# Substitutions in a minibinder against the TRAP ABM domain

The target is the ABM domain of the signal transduction protein TRAP from Staphylococcus aureus.

Target sequence: FYCAIFIPSTEDHAYQLEKKLISVDDNFRNFGGFKSYRLLRPAKGTTYKIYFGFADRHAYEDFKQSDAFNDHFSKDALSHYFGSSGQHSSYF

Starting binder sequence: MNENYPIKDPRARRLFRAILRLFREINRRGKGTVRYVIRRGYLYIYWRRPDGRLNIMEVDLDYVEELEVTVEIWRSVLAQ

Backbone model:
């Protein structure tokens, strides 16, 4: 199971957004069903992409209720860095 | 349908071809319907899931690591 999170930023906010995402504590990697985390810096533009791999969707939904998710990856946590459109996500 | 963005990196080109084969298999097995558009070096993937929801994914065709992640994701979808 994968969740992709797309974070369109701006040139003014991208550096601070990247710093915030890189500084996240790795404790979420011990969450039940966790398989992978990938942060992709844009090669062009300012849209950052996060990919979470979990054993199943239920494990990911449990992770989304956690403080780790809500403090670092939720819309509320990242809203200061958004560009013309907000964060969106897709489940796979 | 959308054709010609000449992918420069041979690794990226190989990964793109693998992604298209995965789309063909997803469509053939009825695991929803996948369509795609190529525009200005981006691959836009539109997946109508079996439950009727639409998933959209944007992939940089010049970014080998992103193409590798994309292959992983769509292999997982095909295995579901």
């Amino acid at each position: 199971f994968y969740c992709a999170i797309f974070i369109p930023s701006t040139e003014d906010h991208a550096y601070q957004l990247e710093k915030k995402l890189i500084s996240v504590d790795d404790n979420f990697r011990n969450f039940g069903g966790f398989k992978s985390y990938r942060l992709l810096r844009p090669a062009k533009g300012t849209t950052y992409k996060i990919y979470f791999g979990f054993a199943d969707r239920h494990a990911y939904e449990d992770f989304k209720q956690s403080d780790a998710f809500n403090d670092h990856f939720s819309k509320d946590a990242l809203s200061h860095y958004f560009g013309s459109s907000g964060q969106h996500s897709s489940y796979f | 349908m959308n054709e010609n963005y000449p992918i420069k990196d041979p690794r990226a080109r190989r990964l793109f071809r693998a992604i298209l084969r995965l789309f063909r298999e997803i469509n053939r097995r009825g695991k929803g319907t996948v369509r795609y558009v190529i525009r200005r070096g981006y691959l836009y993937i539109y997946w109508r899931r079996p439950d009727g929801r639409l998933n959209i994914m944007e992939v940089d065709l010049d970014y080998v690591e992103e193409l590798e992640v994309t292959v992983e994701i769509w292999r997982s979808v095909l295995a579901q």

All structures and binding effects here are computed rather than measured, so experiments could show otherwise.

## Step 1

It seems from the prediction that N55M+E58Q+E66F, when placed in the starting design, is highly unfavorable to binding. Originally, binder Asn55 hydrogen-bonds to the backbone of target Tyr91, while binder Glu66 forms a salt bridge with target Lys49 and a hydrogen bond with target Tyr51. Methionine and phenylalanine cannot supply this polar chemistry, which may explain why the variant cannot be placed reliably. The starting design remains the running best.

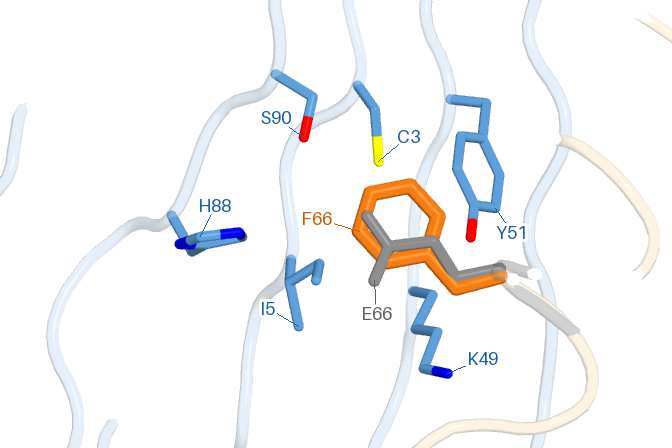
E66F near target Lys49, Tyr51 and His88, with the old binder overlaid on the new pose (old side chain gray, new orange, target residues blue). Dashes in these pictures mark polar contacts in a single prediction; the text goes by what most predictions agree on, which may be fewer bonds.

## Step 2

R40G+R49Q+I56P+V69I makes predicted binding stronger. In the binder's second helix, the larger Ile69 reaches target Leu40 as well as Arg38 and Tyr51. Binder Gln49 still bonds to the backbone of target Tyr91 but removes a positive charge near target Arg57, and binder Pro56 gains a backbone hydrogen bond to target Ser90. Fuller packing and less repulsion may both help. All four substitutions are carried forward.

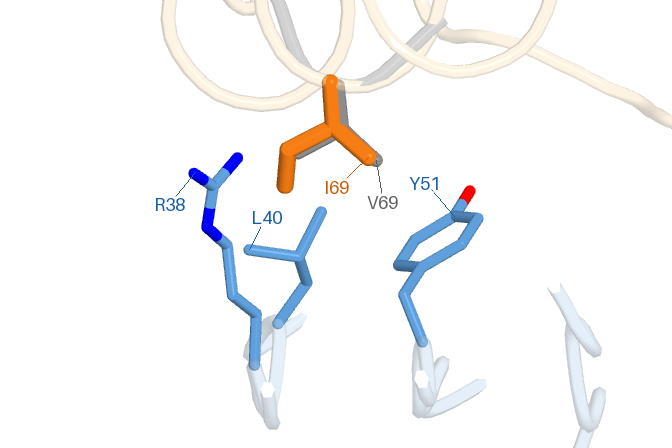
V69I beside target Arg38, Leu40 and Tyr51.

## Step 3

For L15Y+L54N+V59A+V64P, the computed consequence is that binding worsens. Of these binder positions, only 59 meets the target, and alanine loses its glancing contact with target Lys49. Binder Asn55 and Met57 also lose some packing, so the effect may be indirect. The running best is unchanged.

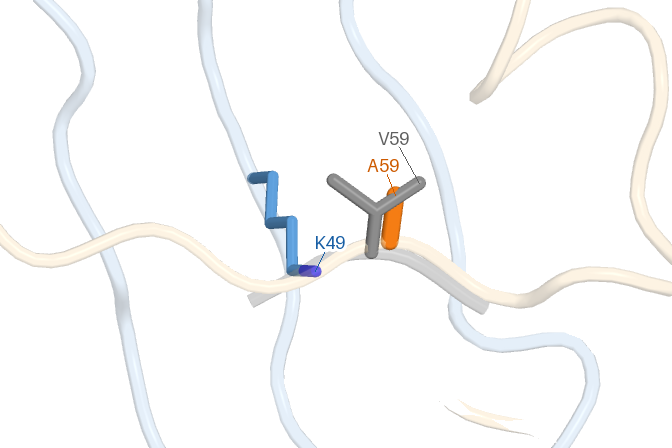
V59A with target Lys49.

## Step 4

Placed in the running best, Y63M+I69E+I73Y+W74Y seems highly unfavorable to modelled binding. The replaced binder residues cover a largely nonpolar surface that includes target Tyr2, Leu40, Tyr51 and Phe92. Adding a charge and reshaping the neighboring side chains plausibly spoils the fit, although no dependable pose is available to confirm this. The set is dropped.

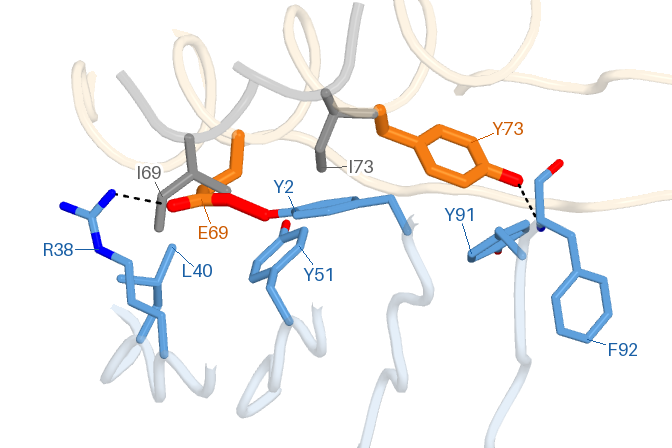
I69E+I73Y among target Tyr2, Arg38, Leu40, Tyr51 and Phe92.

## Step 5

F23L+G40R+I69V+W74I is predicted to make binding weaker. Binder Val69 no longer reaches target Leu40, and binder Ile74 loses the tryptophan's contact with target Phe92. New hydrogen bonds to target Lys44 and Tyr91 apparently do not offset the thinner hydrophobic cover. The running best stands.

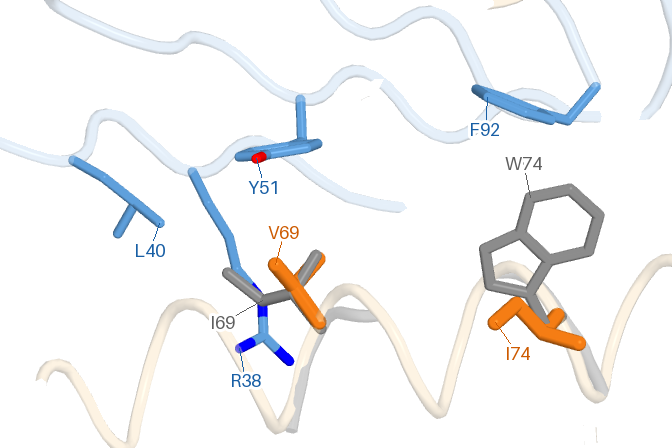
I69V+W74I with target Arg38, Leu40, Tyr51 and Phe92.

## Step 6

With D60N+Y63D+W74L, predicted binding worsens greatly. Neutralizing binder Asp60 removes its salt bridge to target Lys44. In the loop before the second helix, binder Asp63 keeps neither the tyrosine's contact with target Leu40 nor its bond to the backbone of target Arg41, and binder Leu74 falls short of target Phe92. Any of these losses could contribute, and the set is discarded.

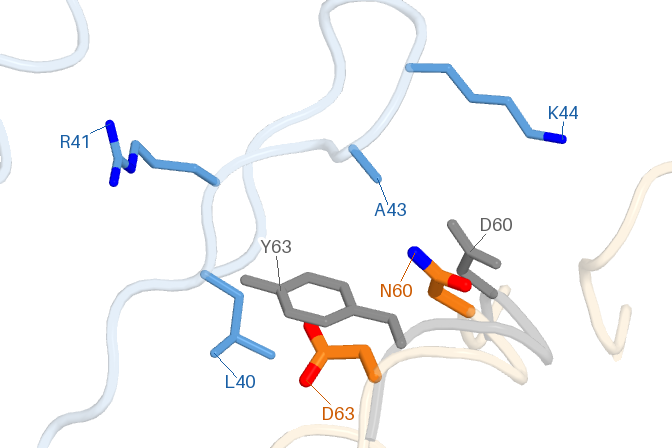
D60N+Y63D near target Leu40, Arg41, Ala43 and Lys44.

## Step 7

It seems that W47Y+R53K+P56V+I69V is unfavorable to computed binding. Binder Tyr47 still meets target Phe92, and binder Val56 preserves the backbone bond to target Ser90. However, binder Val69 gives up target Leu40, and binder Asn55 stops resting against target Tyr91. These losses may outweigh gains such as binder Lys53 reaching that tyrosine. The running best is retained.

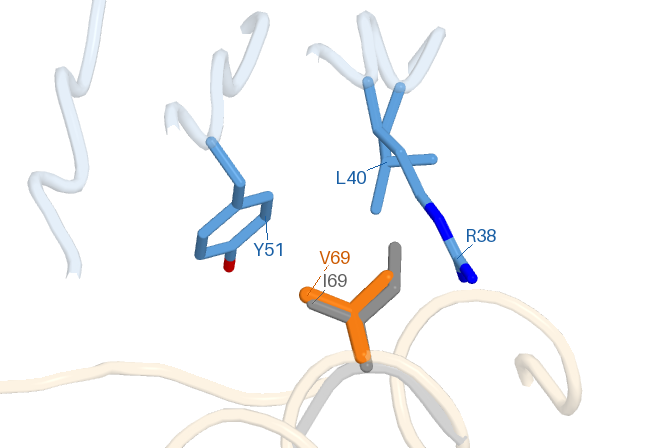
I69V facing target Arg38, Leu40 and Tyr51.

## Step 8

F23L+W47F+L54N+V64P makes modelled binding stronger. On the binder's second strand, Phe47 maintains contact with target Phe92 using a smaller ring, while the other three positions make no lasting target contact. Binder Arg53 now lies against target Tyr91 and binder Glu58 forms a salt bridge with target Lys49, although some contacts with target Tyr51 disappear. The contacts do not single out a cause. This variant becomes the running best.

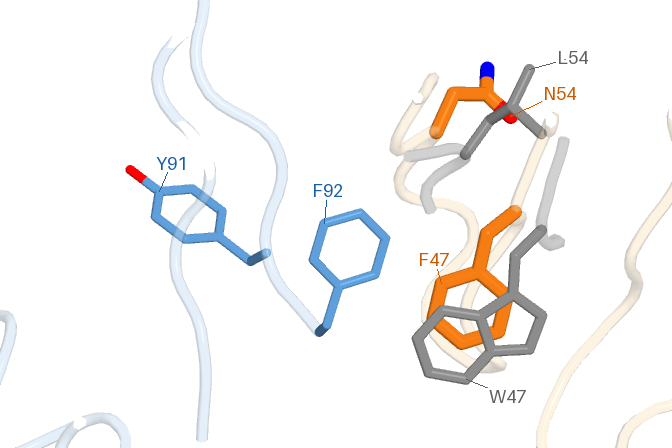
W47F+L54N with target Tyr91 and Phe92.

## Step 9

For F16Y+N27E+V59A, the prediction is that binding improves. Binder positions 16 and 27, in the first helix, do not engage the target, and position 59 only grazes target Lys49 before and after. Binder Asn55 gains packing with target Phe92, and binder Glu58 with target Lys49, suggesting an indirect adjustment. All three substitutions are kept. The running best now holds everything from step 3 except L15Y, which makes that substitution a suspect in the earlier decline, though the backgrounds differ.

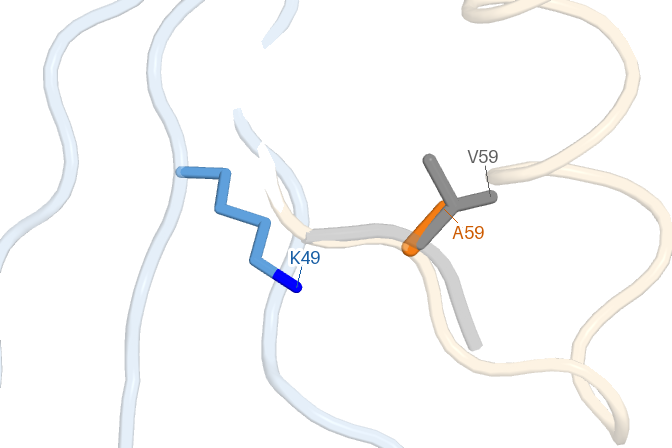
V59A near target Lys49.

## Step 10

In the running best, G40M+P56Y+E58Q+E65M appears unfavorable to predicted binding. Binder Tyr56 adds contact with target His88, and binder Met65 meets target Leu40 as the glutamate does. Binder Gln58, however, trades a salt bridge with target Lys49 for hydrogen bonds and leaves target Phe6, while binder Phe47 and Gln80 disengage from target Phe92. The lost charge pairing and aromatic packing may be responsible. The set is not adopted.

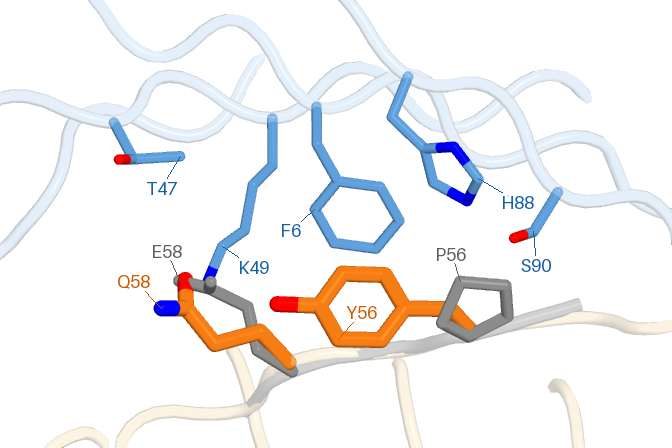
P56Y+E58Q near target Phe6, Lys49, His88 and Ser90.

## Step 11

N55D+P56R+Y63N+I69V probably makes computed binding weaker. Binder Asp55 preserves the asparagine's contacts, and binder Arg56 adds a hydrogen bond to target His88. Yet binder Asn63 and Val69 both withdraw from target Leu40, and the former also loses the bond to the backbone of target Arg41. Uncovering that leucine may cost more than the new bonds return. The running best stays.

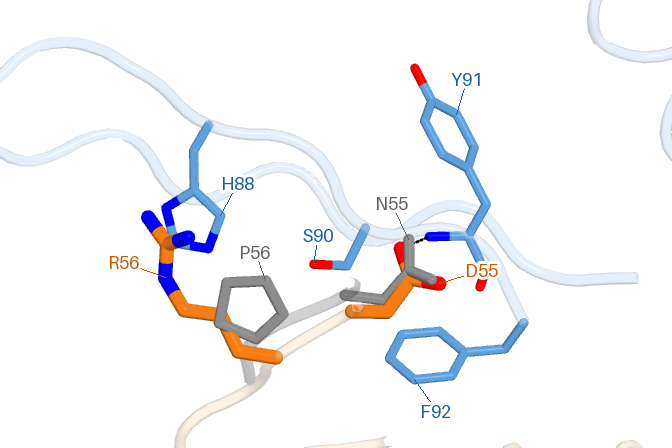
N55D+P56R beside target His88, Ser90, Tyr91 and Phe92.

## Step 12

With Q49W+R53M+M57F+Y63W, modelled binding worsens sharply. Beforehand, binder Arg53 contacts target Tyr91, binder Met57 sits against target Phe6 and Phe92, and binder Tyr63 against target Leu40 and Ala43. Three bulkier aromatic side chains may crowd the interface, but the new pose is too uncertain to interpret. None is carried forward.

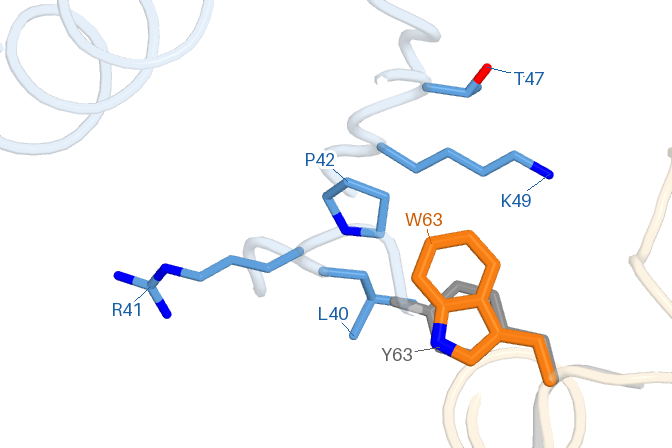
Y63W near target Leu40, Arg41 and Lys49, with the old binder overlaid on the new pose.

## Step 13

It seems that F47I+Y63N+I69V+V77I is highly unfavorable to predicted binding. Binder positions 63 and 69 again lose target Leu40. In addition, binder Ile47 loses target Phe92, and binder Ile77 only brushes it. Loosening both hydrophobic patches could explain the larger decline than in step 11, although the accompanying substitutions differ. The running best is unchanged.

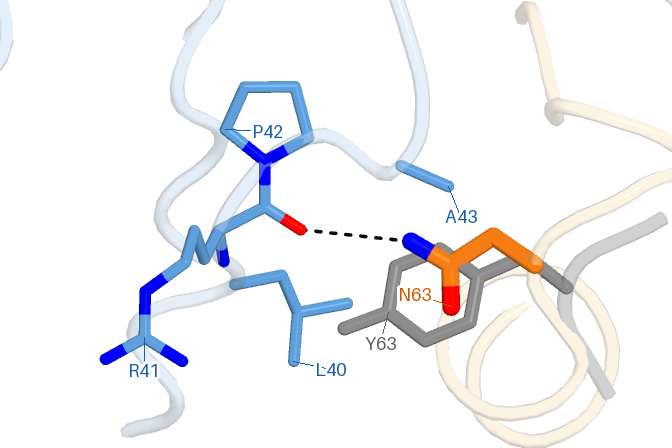
Y63N with target Leu40, Arg41, Pro42 and Ala43.

## Step 14

F47W+R53K+N55P+I69L is expected to make binding much weaker. Binder Pro55 retains contact with target Ser90 but loses target Tyr91 and Phe92, and the backbone bond from binder Pro56 disappears. Consecutive prolines may distort the binder's third strand. Binder Lys53 also leaves target Tyr91, while binder Leu69 and Glu72 lose target Arg38. The set is dropped.

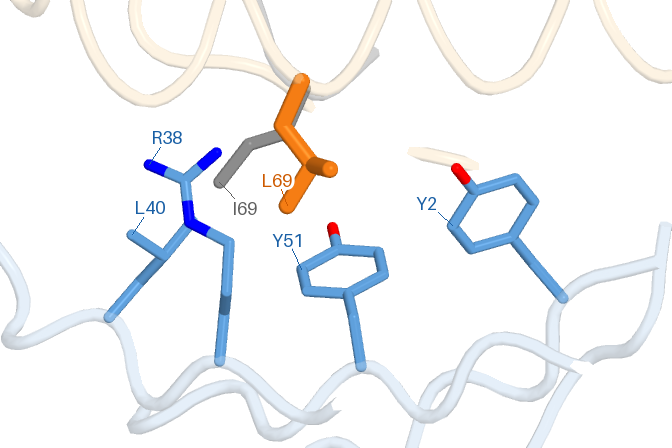
I69L among target Tyr2, Arg38, Leu40 and Tyr51.

## Overall design and target preferences

The overall best comes from step 9 and combines the substitutions of steps 2, 8 and 9. It is predicted to bind far better than the starting design, with moderate confidence in the modelled interface.

Final binder sequence: MNENYPIKDPRARRLYRAILRLLREIERRGKGTVRYVIRGGYLYIYFRQPDGRNNPMEADLDYPEELEITVEIWRSVLAQ

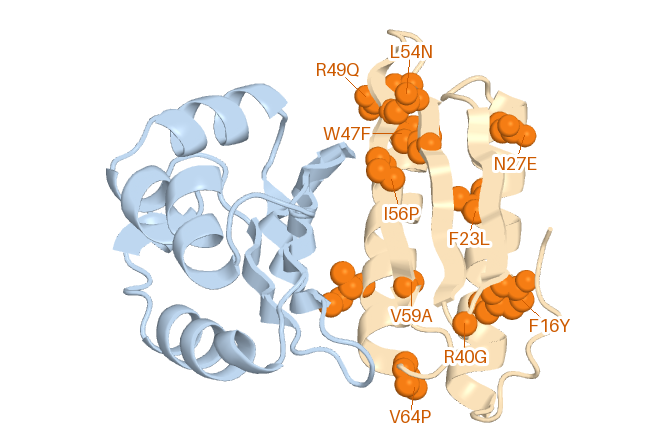
The final complex, with the target pale blue, the binder pale orange and side chains that differ from the start as orange spheres.

Because every step combines substitutions, preferences at single positions are inferences. The predictions favor a binder that covers two hydrophobic patches. Around target Leu40 and Tyr51, they favor binder Tyr63, which both packs and hydrogen-bonds, and the branched aliphatic Ile69 and Ile73. Around target Phe92, they favor the binder's aromatic Phe47 and Trp74, accompanied by Met57 and Val77.

The favored polar contacts pair binder acids with target bases: Asp60 and Asp62 with target Lys44, Glu58 and Glu66 with target Lys49, and Glu72 with target Arg38. A small hydrogen-bonding side chain at binder position 55 appears to suit the backbone of target Tyr91, and neutral Gln49 on the binder avoids a like charge near target Arg57.

The predictions disfavor combinations that replace binder Tyr63, Ile69 or Trp74, neutralize the acids facing the target's lysines, put proline at binder position 55, or add several bulky rings to the interface at once.